Designing a minibinder against a fungal lipase-type domain

The surface this binder covers is made of two helical stretches and a loop, with both charged and oily side chains. It belongs to a fungal lipase-type domain-containing protein from Gammaproteobacteria. Every structure and outcome here is computed, and none is measured in a laboratory.

The target sequence: MASVLDLAKCCSAVYEIAPSVLDLRLIEEYNRISHGFYAALFKKGDTAIFAVRGTDDVRYDIPNDIAIFSGSMPTQYRPARDALRLAIAQAKVTNENFIVTGHSLGGGLAALLSAKHNTPLPLVTFNAPGMLRAATASNFGLIGNLINRVRLSGYRNDFKKVLHIRSEHDAVSVGTGARIAGSTRTLANNQCGNISLAGRVSPALGVTQAGQRALCAHSMEGLVKLIAAEPEFTQPISWG

The starting binder, 73 residues with two main helices: HKMTKAELDREIRKKEAKLQRMIAEGYAFEDELAASLGDGGLAERYAYEWVRREAAIDALMLRIFELKKERAQ

Structure prediction before any mutation:
């Protein structure tokens, strides 16, 4: 059974050229970098983990286009949907449970994939933007908009296997609008420094220090350390 | 009566080529549907056809991985 920590490690690993997580098997890579998308399928026991990443390496950076990404349907959605469907088909032939996960923009894509799939998918995100506006965007004119609204209503009201993990001081996970569904856990973060006394009395210095702290807090590598320190996140995921 | 590894490889390749065509046709259908301001009756038919296309793609994907699982044994 997979833990939140296992998912976090997968989300960190997909930034590497050859993704690897101790005690997990890498089954498949979905390289769609020409379309702004990358994902990998990992397995732990009876659980398949679909870890989503955008094209940019955002381990240490705050994405410049996050507001555009979260405000409308991302161009990455269609190739991400195709990769997801292949991964689901692969997991079905081995009778595995399926979880979608991602960090930052990849977490936003993961949230869209979970909500818009014809059978809702368990989801865990890490420092991910809110995607409600993007999820409500129509793909198919008036009829597609109606179908989308009914699907999203059922997802938001009835589907409970959605968890958002964020670091204290991360800007991406609070500044981008509403989440589609699920609960949010904010982890305390004392690793990224504090605003100095000089910064408290100088607006320019204070803004710079807050920006540096937010950038540090966004890091998936740093978030893995915070998650590893929480005993509940080393156990099999419990959805409540 | 089971297929040889060579026969499985040929069937997998054939079905993967078919899958790529079906995905491309699905994208074209999505684009046409999104551009349409059509009649309500036609829109309902198009939505139903979209669901049928999606189901056929999913079934083909599953068939491909069933063959790949057999190939790996």
């Amino acid at each position: 059974m997979a833990s939140v920590l296992d998912l976090a490690k997968c989300c960190s690993a997909v930034y590497e050229i050859a993704p690897s997580v101790l005690d997990l098997r890498l089954i498949e890579e979905y390289n769609r970098i020409s379309h702004g998308f990358y994902a990998a399928l990992f397995k732990k026991g009876d659980t398949a983990i679909f870890a989503v990443r955008g094209t940019d390496d955002v381990r240490y950076d705050i994405p410049n286009d996050i507001a555009i990404f979260s405000g409308s349907m991302p161009t990455q959605y269609r190739p991400a949907r195709d990769a997801l469907r292949l991964a689901i088909a692969q997991a079905k032939v081995t009778n595995e449970n399926f979880i979608v996960t991602g960090h930052s923009l990849g977490g936003g894509l993961a949230a869209l994939l979970s909500a818009k799939h014809n059978t809702p998918l368990p989801l865990v995100t890490f420092n991910a933007p809110g995607m409600l506006r993007a999820a409500t965007a129509s793909n198919f004119g008036l009829i597609g908009n109606l179908i989308n609204r009914v699907r999203l209503s059922g997802y938001r009201n009835d589907f409970k296997k959605v968890l958002h993990i964020r670091s204290e001081h991360d800007a991406v996970s609070v500044g981008t609008g509403a989440r589609i569904a699920g609960s949010t856990r904010t982890l305390a973060n004392n690793q990224c420094g504090n605003i100095s006394l000089a910064g408290r009395v100088s607006p320019a210095l204070g803004v710079t220090q807050a920006g540096q702290r937010a950038l540090c807090a966004h890091s998936m590598e740093g978030l893995v350390k915070l998650i590893a320190a929480e005993p509940e996140f080393t156990q099999p995921i419990s959805w409540g | 009566h089971k297929m040889t590894k060579a026969e499985l490889d040929r069937e997998i390749r054939k079905k993967e080529a078919k899958l790529q065509r079906m995905i491309a046709e699905g994208y074209a259908f999505e684009d046409e549907l999104a551009a349409s301001l059509g009649d309500g009756g036609l829109a309902e038919r198009y939505a139903y056809e979209w669901v049928r296309r999606e189901a056929a793609i999913d079934a083909l994907m599953l068939r491909i991985f069933e063959l790949k699982k057999e190939r790996a044994q």

Each mutant carries swaps in the binder and is compared with the running best, which at first is the starting design.

In which direction does A34→K/F65→H push predicted binding? Sharply downward. F65, on the binder's second helix, lies against target L86, A89, Q90 and V93, while A34, on the first, grazes target N139 and F140. The mutant has no reliable pose. Histidine may suit that largely oily patch poorly, or lysine may crowd the loop.

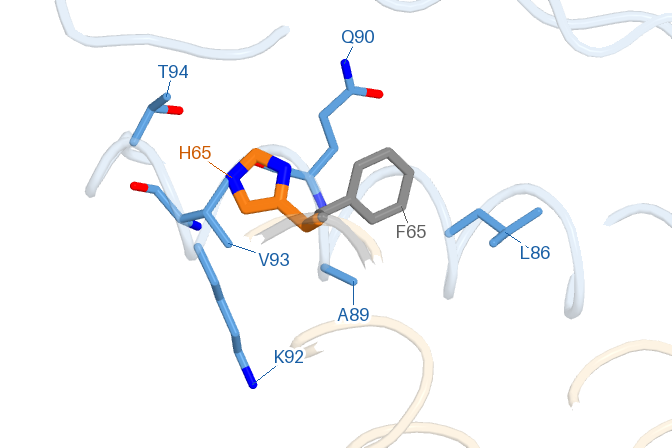
F65→H, laid onto the earlier pose near target L86, A89, Q90 and V93, with the old side chain gray, the new one orange and target residues blue. In every panel, a dashed line is a polar contact in that particular model; the text follows the consensus of the predictions, so the two can differ.

What is the predicted consequence of A47→F/E66→K? Reduced binding. On the second helix, A47 only brushes target I147, whereas the phenylalanine rests on target F140. Position 66 skims target V93 with either charge. The contacts do not explain the loss.

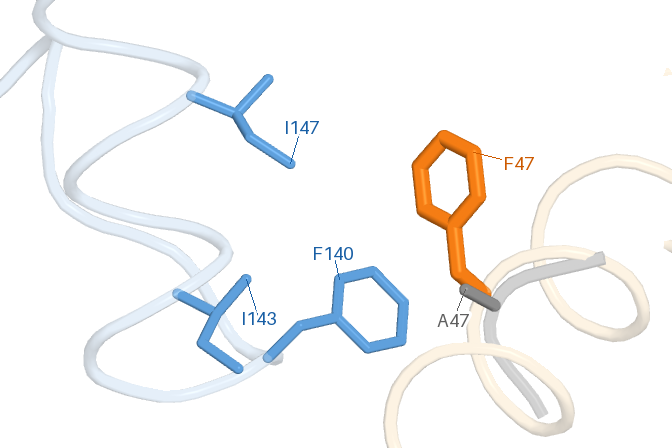
A47→F with target F140, I143 and I147.

With E54→D/M61→W, would the binder hold on more firmly? No, much less firmly, by prediction. Binder E54 makes a salt bridge and a backbone hydrogen bond with target R85, and binder M61 leans on target R85 and L86. The mutant cannot be placed with confidence. Aspartate keeps the charge but has less reach, and tryptophan needs more room, so either could be responsible.

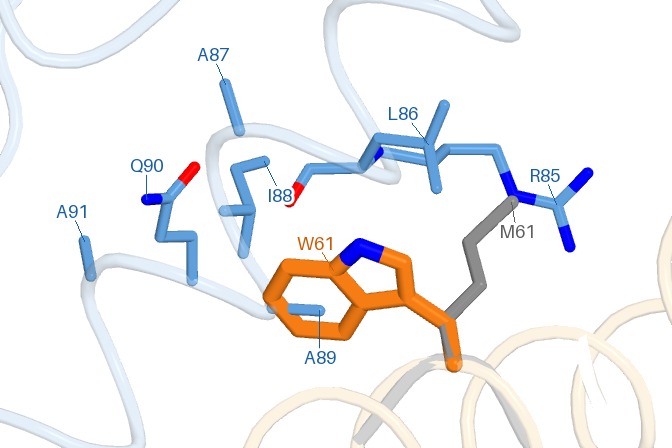
M61→W, laid onto the earlier pose near target R85, L86 and A89.

Is E54→D/I57→Y worth making? Probably not, as predicted binding falls steeply. Binder I57, a turn along from E54, also touches target R85, so both swaps alter that arginine's surroundings. Again no dependable pose emerges. The shorter acid is a suspect, but it has not been tried alone.

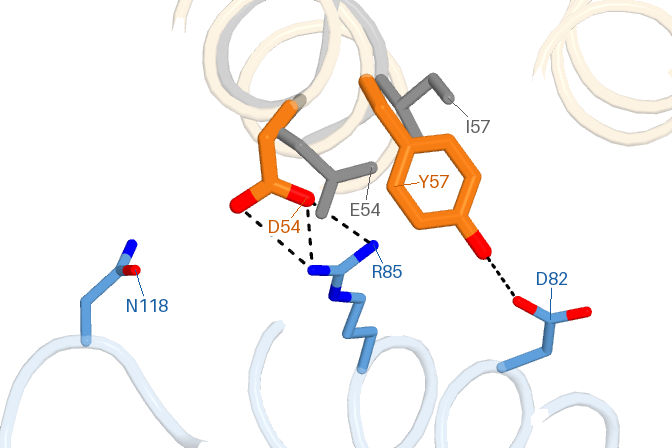
E54→D/I57→Y with target D82, R85 and N118.

Which way does L33→I/A47→L move predicted binding? Nowhere much. Isoleucine at 33, on the first helix, covers target F140 as leucine does, and leucine at 47 meets target I147 more fully than alanine. Binder Y27 adds a hydrogen bond to the backbone of target R78. These oily replacements seem tolerated, but the starting design remains the running best.

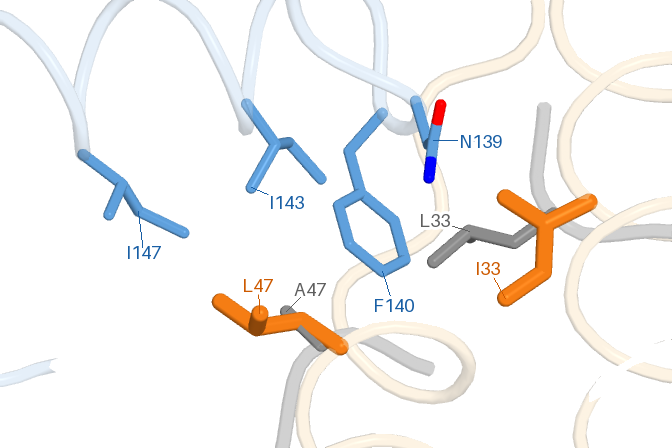
L33→I/A47→L with target F140, I143 and I147.

What does A34→S/E54→Y mean for binding? A large predicted reduction. Tyrosine cannot reproduce the salt bridge from binder E54 to target R85, and serine puts a polar group where binder A34 grazes the target loop. With no trustworthy pose, the cause stays uncertain.

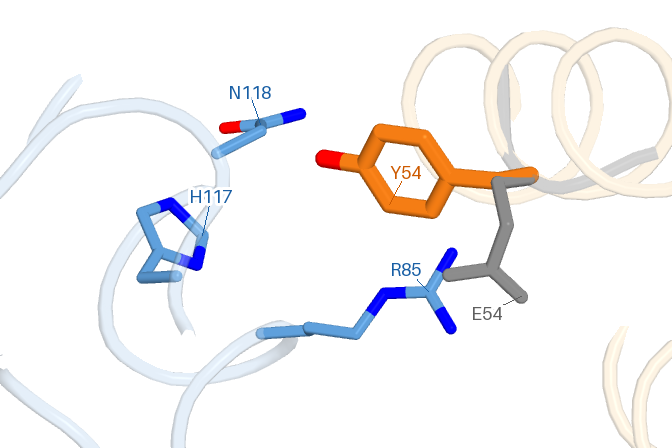
E54→Y, laid onto the earlier pose near target R85, H117 and N118.

Would Y27→H/M61→A give a firmer hold? Yes, a firmer one is predicted. On the first helix, histidine keeps the tyrosine's contact with target R78 and its hydrogen bond to target D82, though it no longer packs against D82. Alanine gives up the methionine's packing and just grazes target L86 and A89, while binder E54 loses its backbone hydrogen bond. Smaller side chains may let the helices settle better, although the contacts show no clear gain. Both swaps enter the running best.

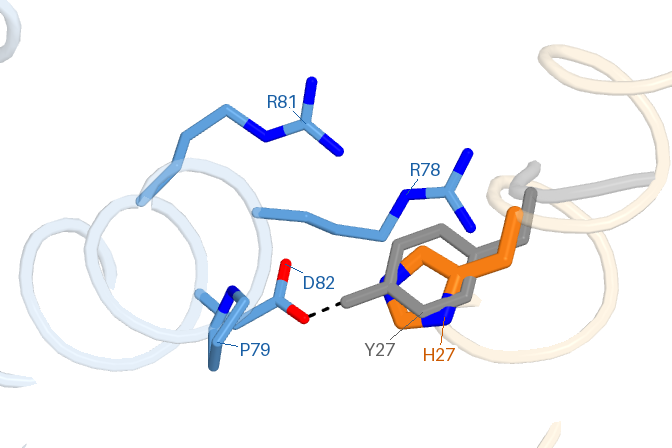
Y27→H with target R78, R81 and D82.

Is there a case for E54→K/A61→V? Probably not, since binding is expected to drop far. Lysine puts a positive charge where binder E54 pairs with the positive target R85, and valine adds branched bulk near target L86 and A89. Repulsion is plausible, but no reliable pose is available to show it.

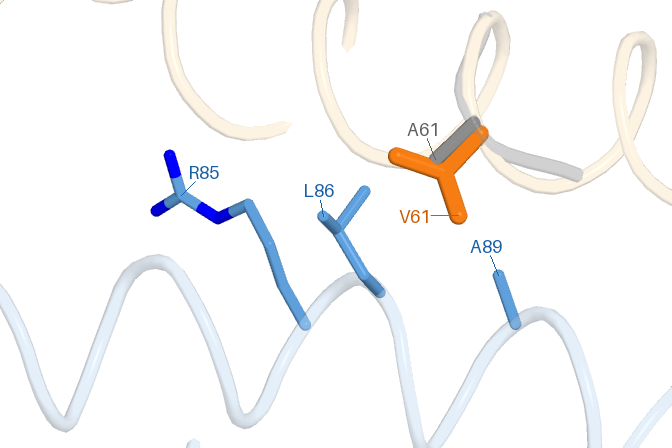
A61→V, laid onto the earlier pose near target R85, L86 and A89.

Where does E44→R/E54→I send predicted binding? Far downward. In the running best, binder E44 rests on target I143 and binder E54 bridges to target R85. The mutant docks differently, and neither new side chain finds a lasting partner. Trading two acids for a base and an oily residue may be a poor match for this arginine-rich site.

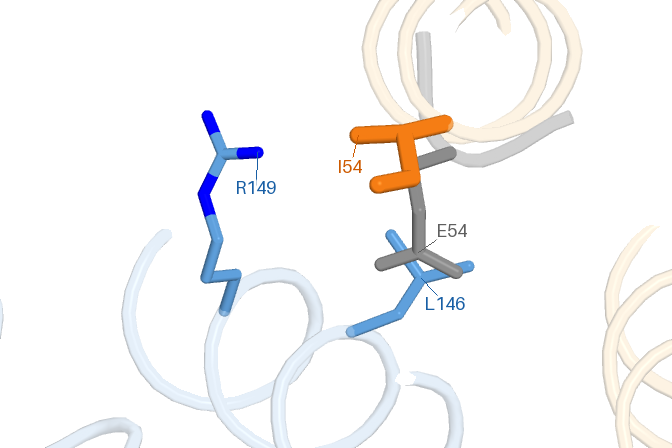
E54→I, with the old binder laid onto the new pose near target L146 and R149.

How is binding expected to respond to L37→M/D58→T? With a large reduction. In the binder's loop, methionine keeps the leucine's contact with target N139 and adds target F140. Binder L62 also gains target A89 and K92, and binder K69 gains target V93. Threonine, however, loses the salt bridge from binder D58 to target R85, which may matter more than all the added packing.

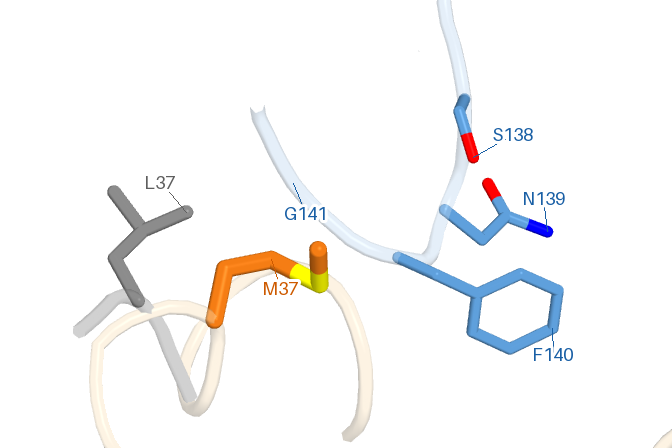
L37→M with target N139 and F140.

Would the binder grip more firmly with Y46→K/L62→V? Yes, according to the prediction. Both sit on the second helix, where position 46 has no lasting target contact before or after. Valine settles onto target A89, whereas leucine only skims A89, K92 and V93. Binder L37, A47 and K69 gain packing on target L142, L146 and V93 respectively, while binder L33 leaves target F140. The compact valine may seat the helix better, though its share cannot be separated from the lysine's. The running best takes both swaps.

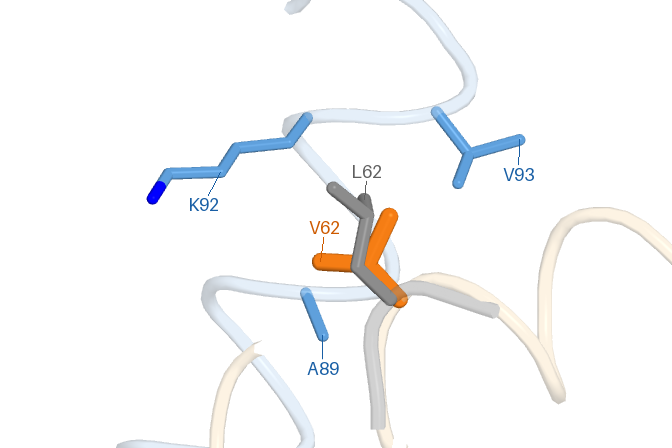
L62→V with target A89, K92 and V93.

Is D31→A/L33→Q worthwhile? Probably not, for a steep fall in binding is predicted. Alanine removes the salt bridge from binder D31 to target R78. The polar glutamine lies on target F140, where the leucine it replaces lies on target I143. The pose shifts, and contacts with target L142 and L146 disappear. The first helix may need its charge pair, its oily contact or both.

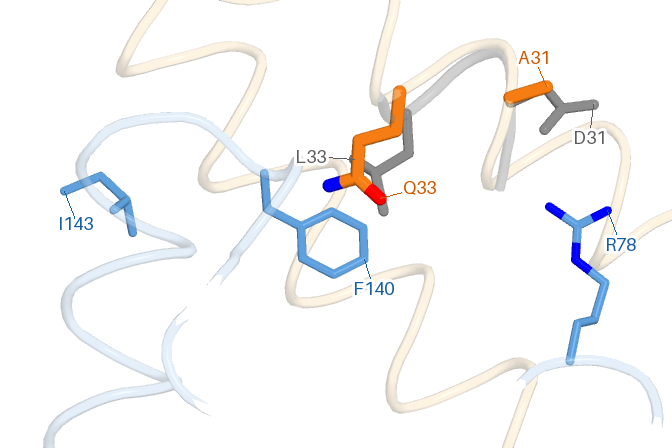
D31→A/L33→Q with target R78, F140 and I143.

In which direction does V62→I/F65→Y move predicted binding? It stays about level. Isoleucine sits on target A89 as valine does. Tyrosine preserves the ring's packing on target L86, A89, Q90 and V93 and adds a hydrogen bond to target E28. That bond brings no evident benefit, and neither swap is kept.

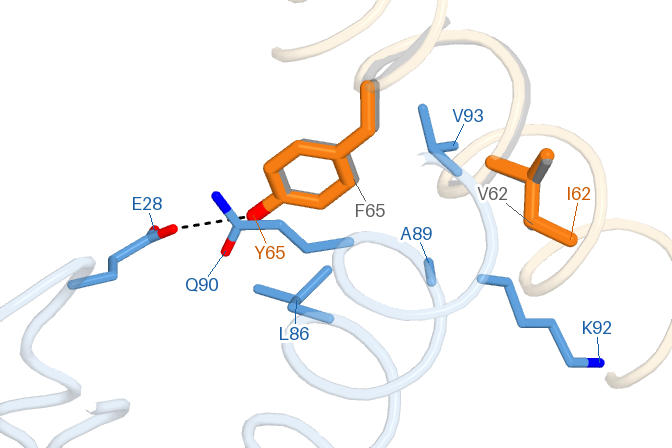
V62→I/F65→Y with target E28, L86, A89, Q90 and V93.

What follows for binding from H27→K/E66→D? It is predicted to be greatly reduced. Binder H27 lies against target R78 and hydrogen-bonds to target D82, while binder E66 merely brushes target V93. The mutant's pose is unresolved. Tyrosine and histidine both fit at 27, so a ring may suit this spot better than a flexible positive chain, though the aspartate could contribute.

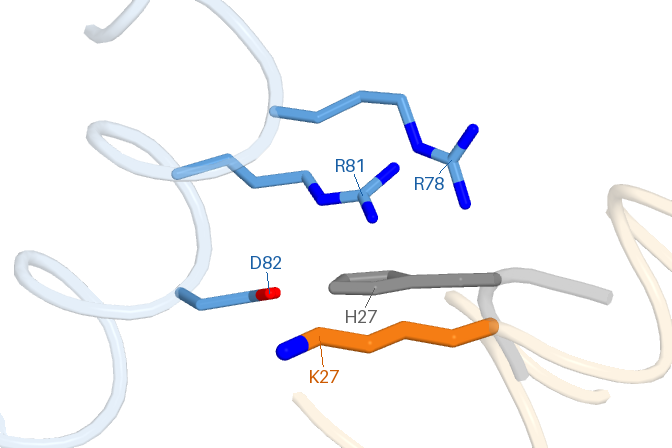
H27→K with target R78, R81 and D82.

Would A43→G/A47→L make the hold firmer? No, it is predicted to be about as firm as before. Binder position 43 has no persistent contact as either residue. At 47, alanine touches target L146, but leucine finds no regular partner. That contact appears dispensable, and the running best is unchanged.

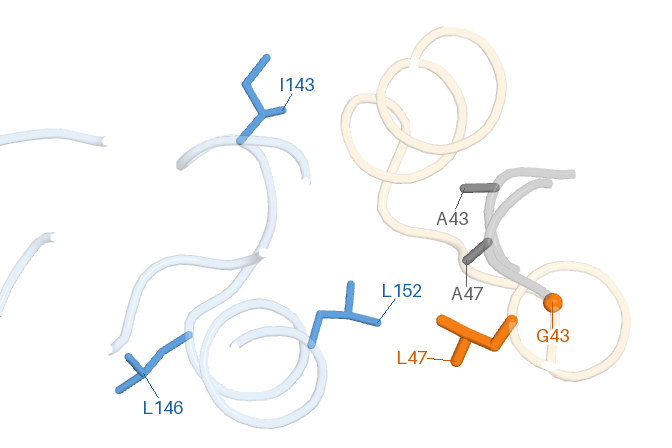
A43→G/A47→L with target I143, L146 and L152.

Is E54→L/F65→Y worth it? Not for binding, where little change is expected. Leucine replaces the salt bridge to target R85 with packing against it, and tyrosine covers the same patch as phenylalanine. Binder L37 trades target L142 for F140, binder W50 gains target R81, and binder A47 and I57 lose their packing. The charge at 54 is therefore not indispensable, perhaps because leucine can lie along the arginine's hydrocarbon stem while binder D58 still supplies an acid. Neither swap is carried forward.

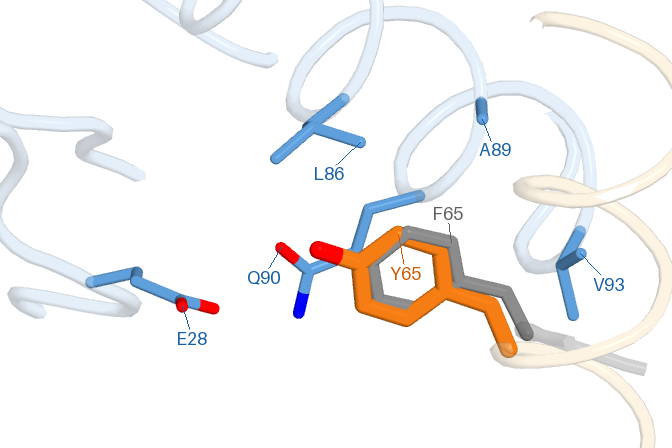
F65→Y with target L86, A89, Q90 and V93.

Which way does I23→F/G26→F push predicted binding? Upward. On the first helix, I23 only skims target D82 and G26 has no lasting contact, whereas the new rings pack on target D82 and R81 respectively. Binder L33 and A34 gain target F140 and binder A47 gains target I147, while binder L37 and I57 lose contacts. The rings probably extend the buried surface, and replacing glycine may steady the helix. Both join the running best.

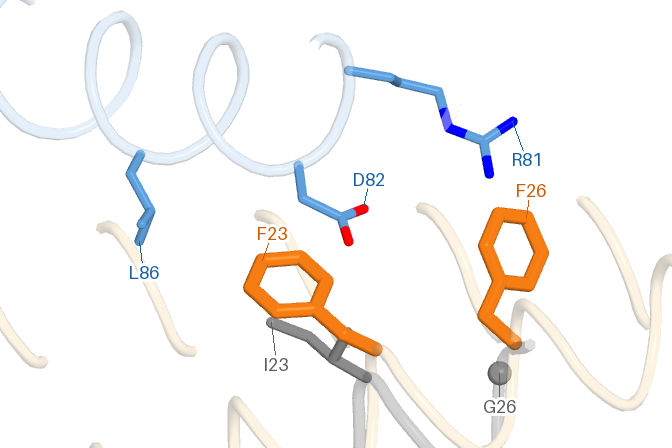
I23→F/G26→F with target R81, D82 and L86.

That mutant is the overall best, with a confidently modelled interface and predicted binding far above that of the start. It carries I23→F/G26→F/Y27→H/Y46→K/M61→A/L62→V.

Its sequence: HKMTKAELDREIRKKEAKLQRMFAEFHAFEDELAASLGDGGLAERKAYEWVRREAAIDALAVRIFELKKERAQ

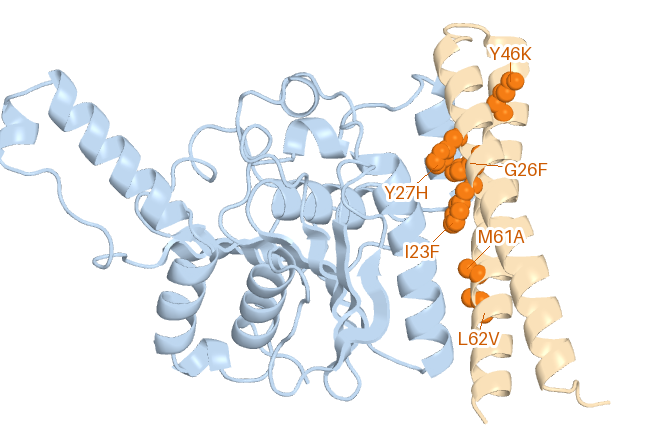
The final complex, with the target pale blue, the binder pale orange and side chains that differ from the start as orange spheres.

For this target, the predictions favor acids facing the arginines: binder E30 with target R78 and R81, D31 with R78, and E54 and D58 with R85. In the final model, binder E54 also pairs with target R151. Leucine is the only replacement at 54 that appears in a mutant without a predicted loss. Beside these acids, the predictions favor rings at binder positions 23, 26 and 27, with histidine at 27 hydrogen-bonding to target D82.

The rest of the interface is largely oily. Binder L33, A34, A47, W50 and V51 cover the patch formed by target F140, I143, L146, I147 and V150. Phenylalanine or tyrosine at binder position 65 suits target L86, A89, Q90 and V93, alongside a small residue at 61 and valine or isoleucine at 62.

The predictions argue against removing the acids at binder positions 31 and 58, placing lysine at 27 or 54, and putting polar residues at 33 or 34 or histidine at 65. Swaps always come in pairs here, so each of these preferences is an inference, and added contacts alone are no assurance of better predicted binding.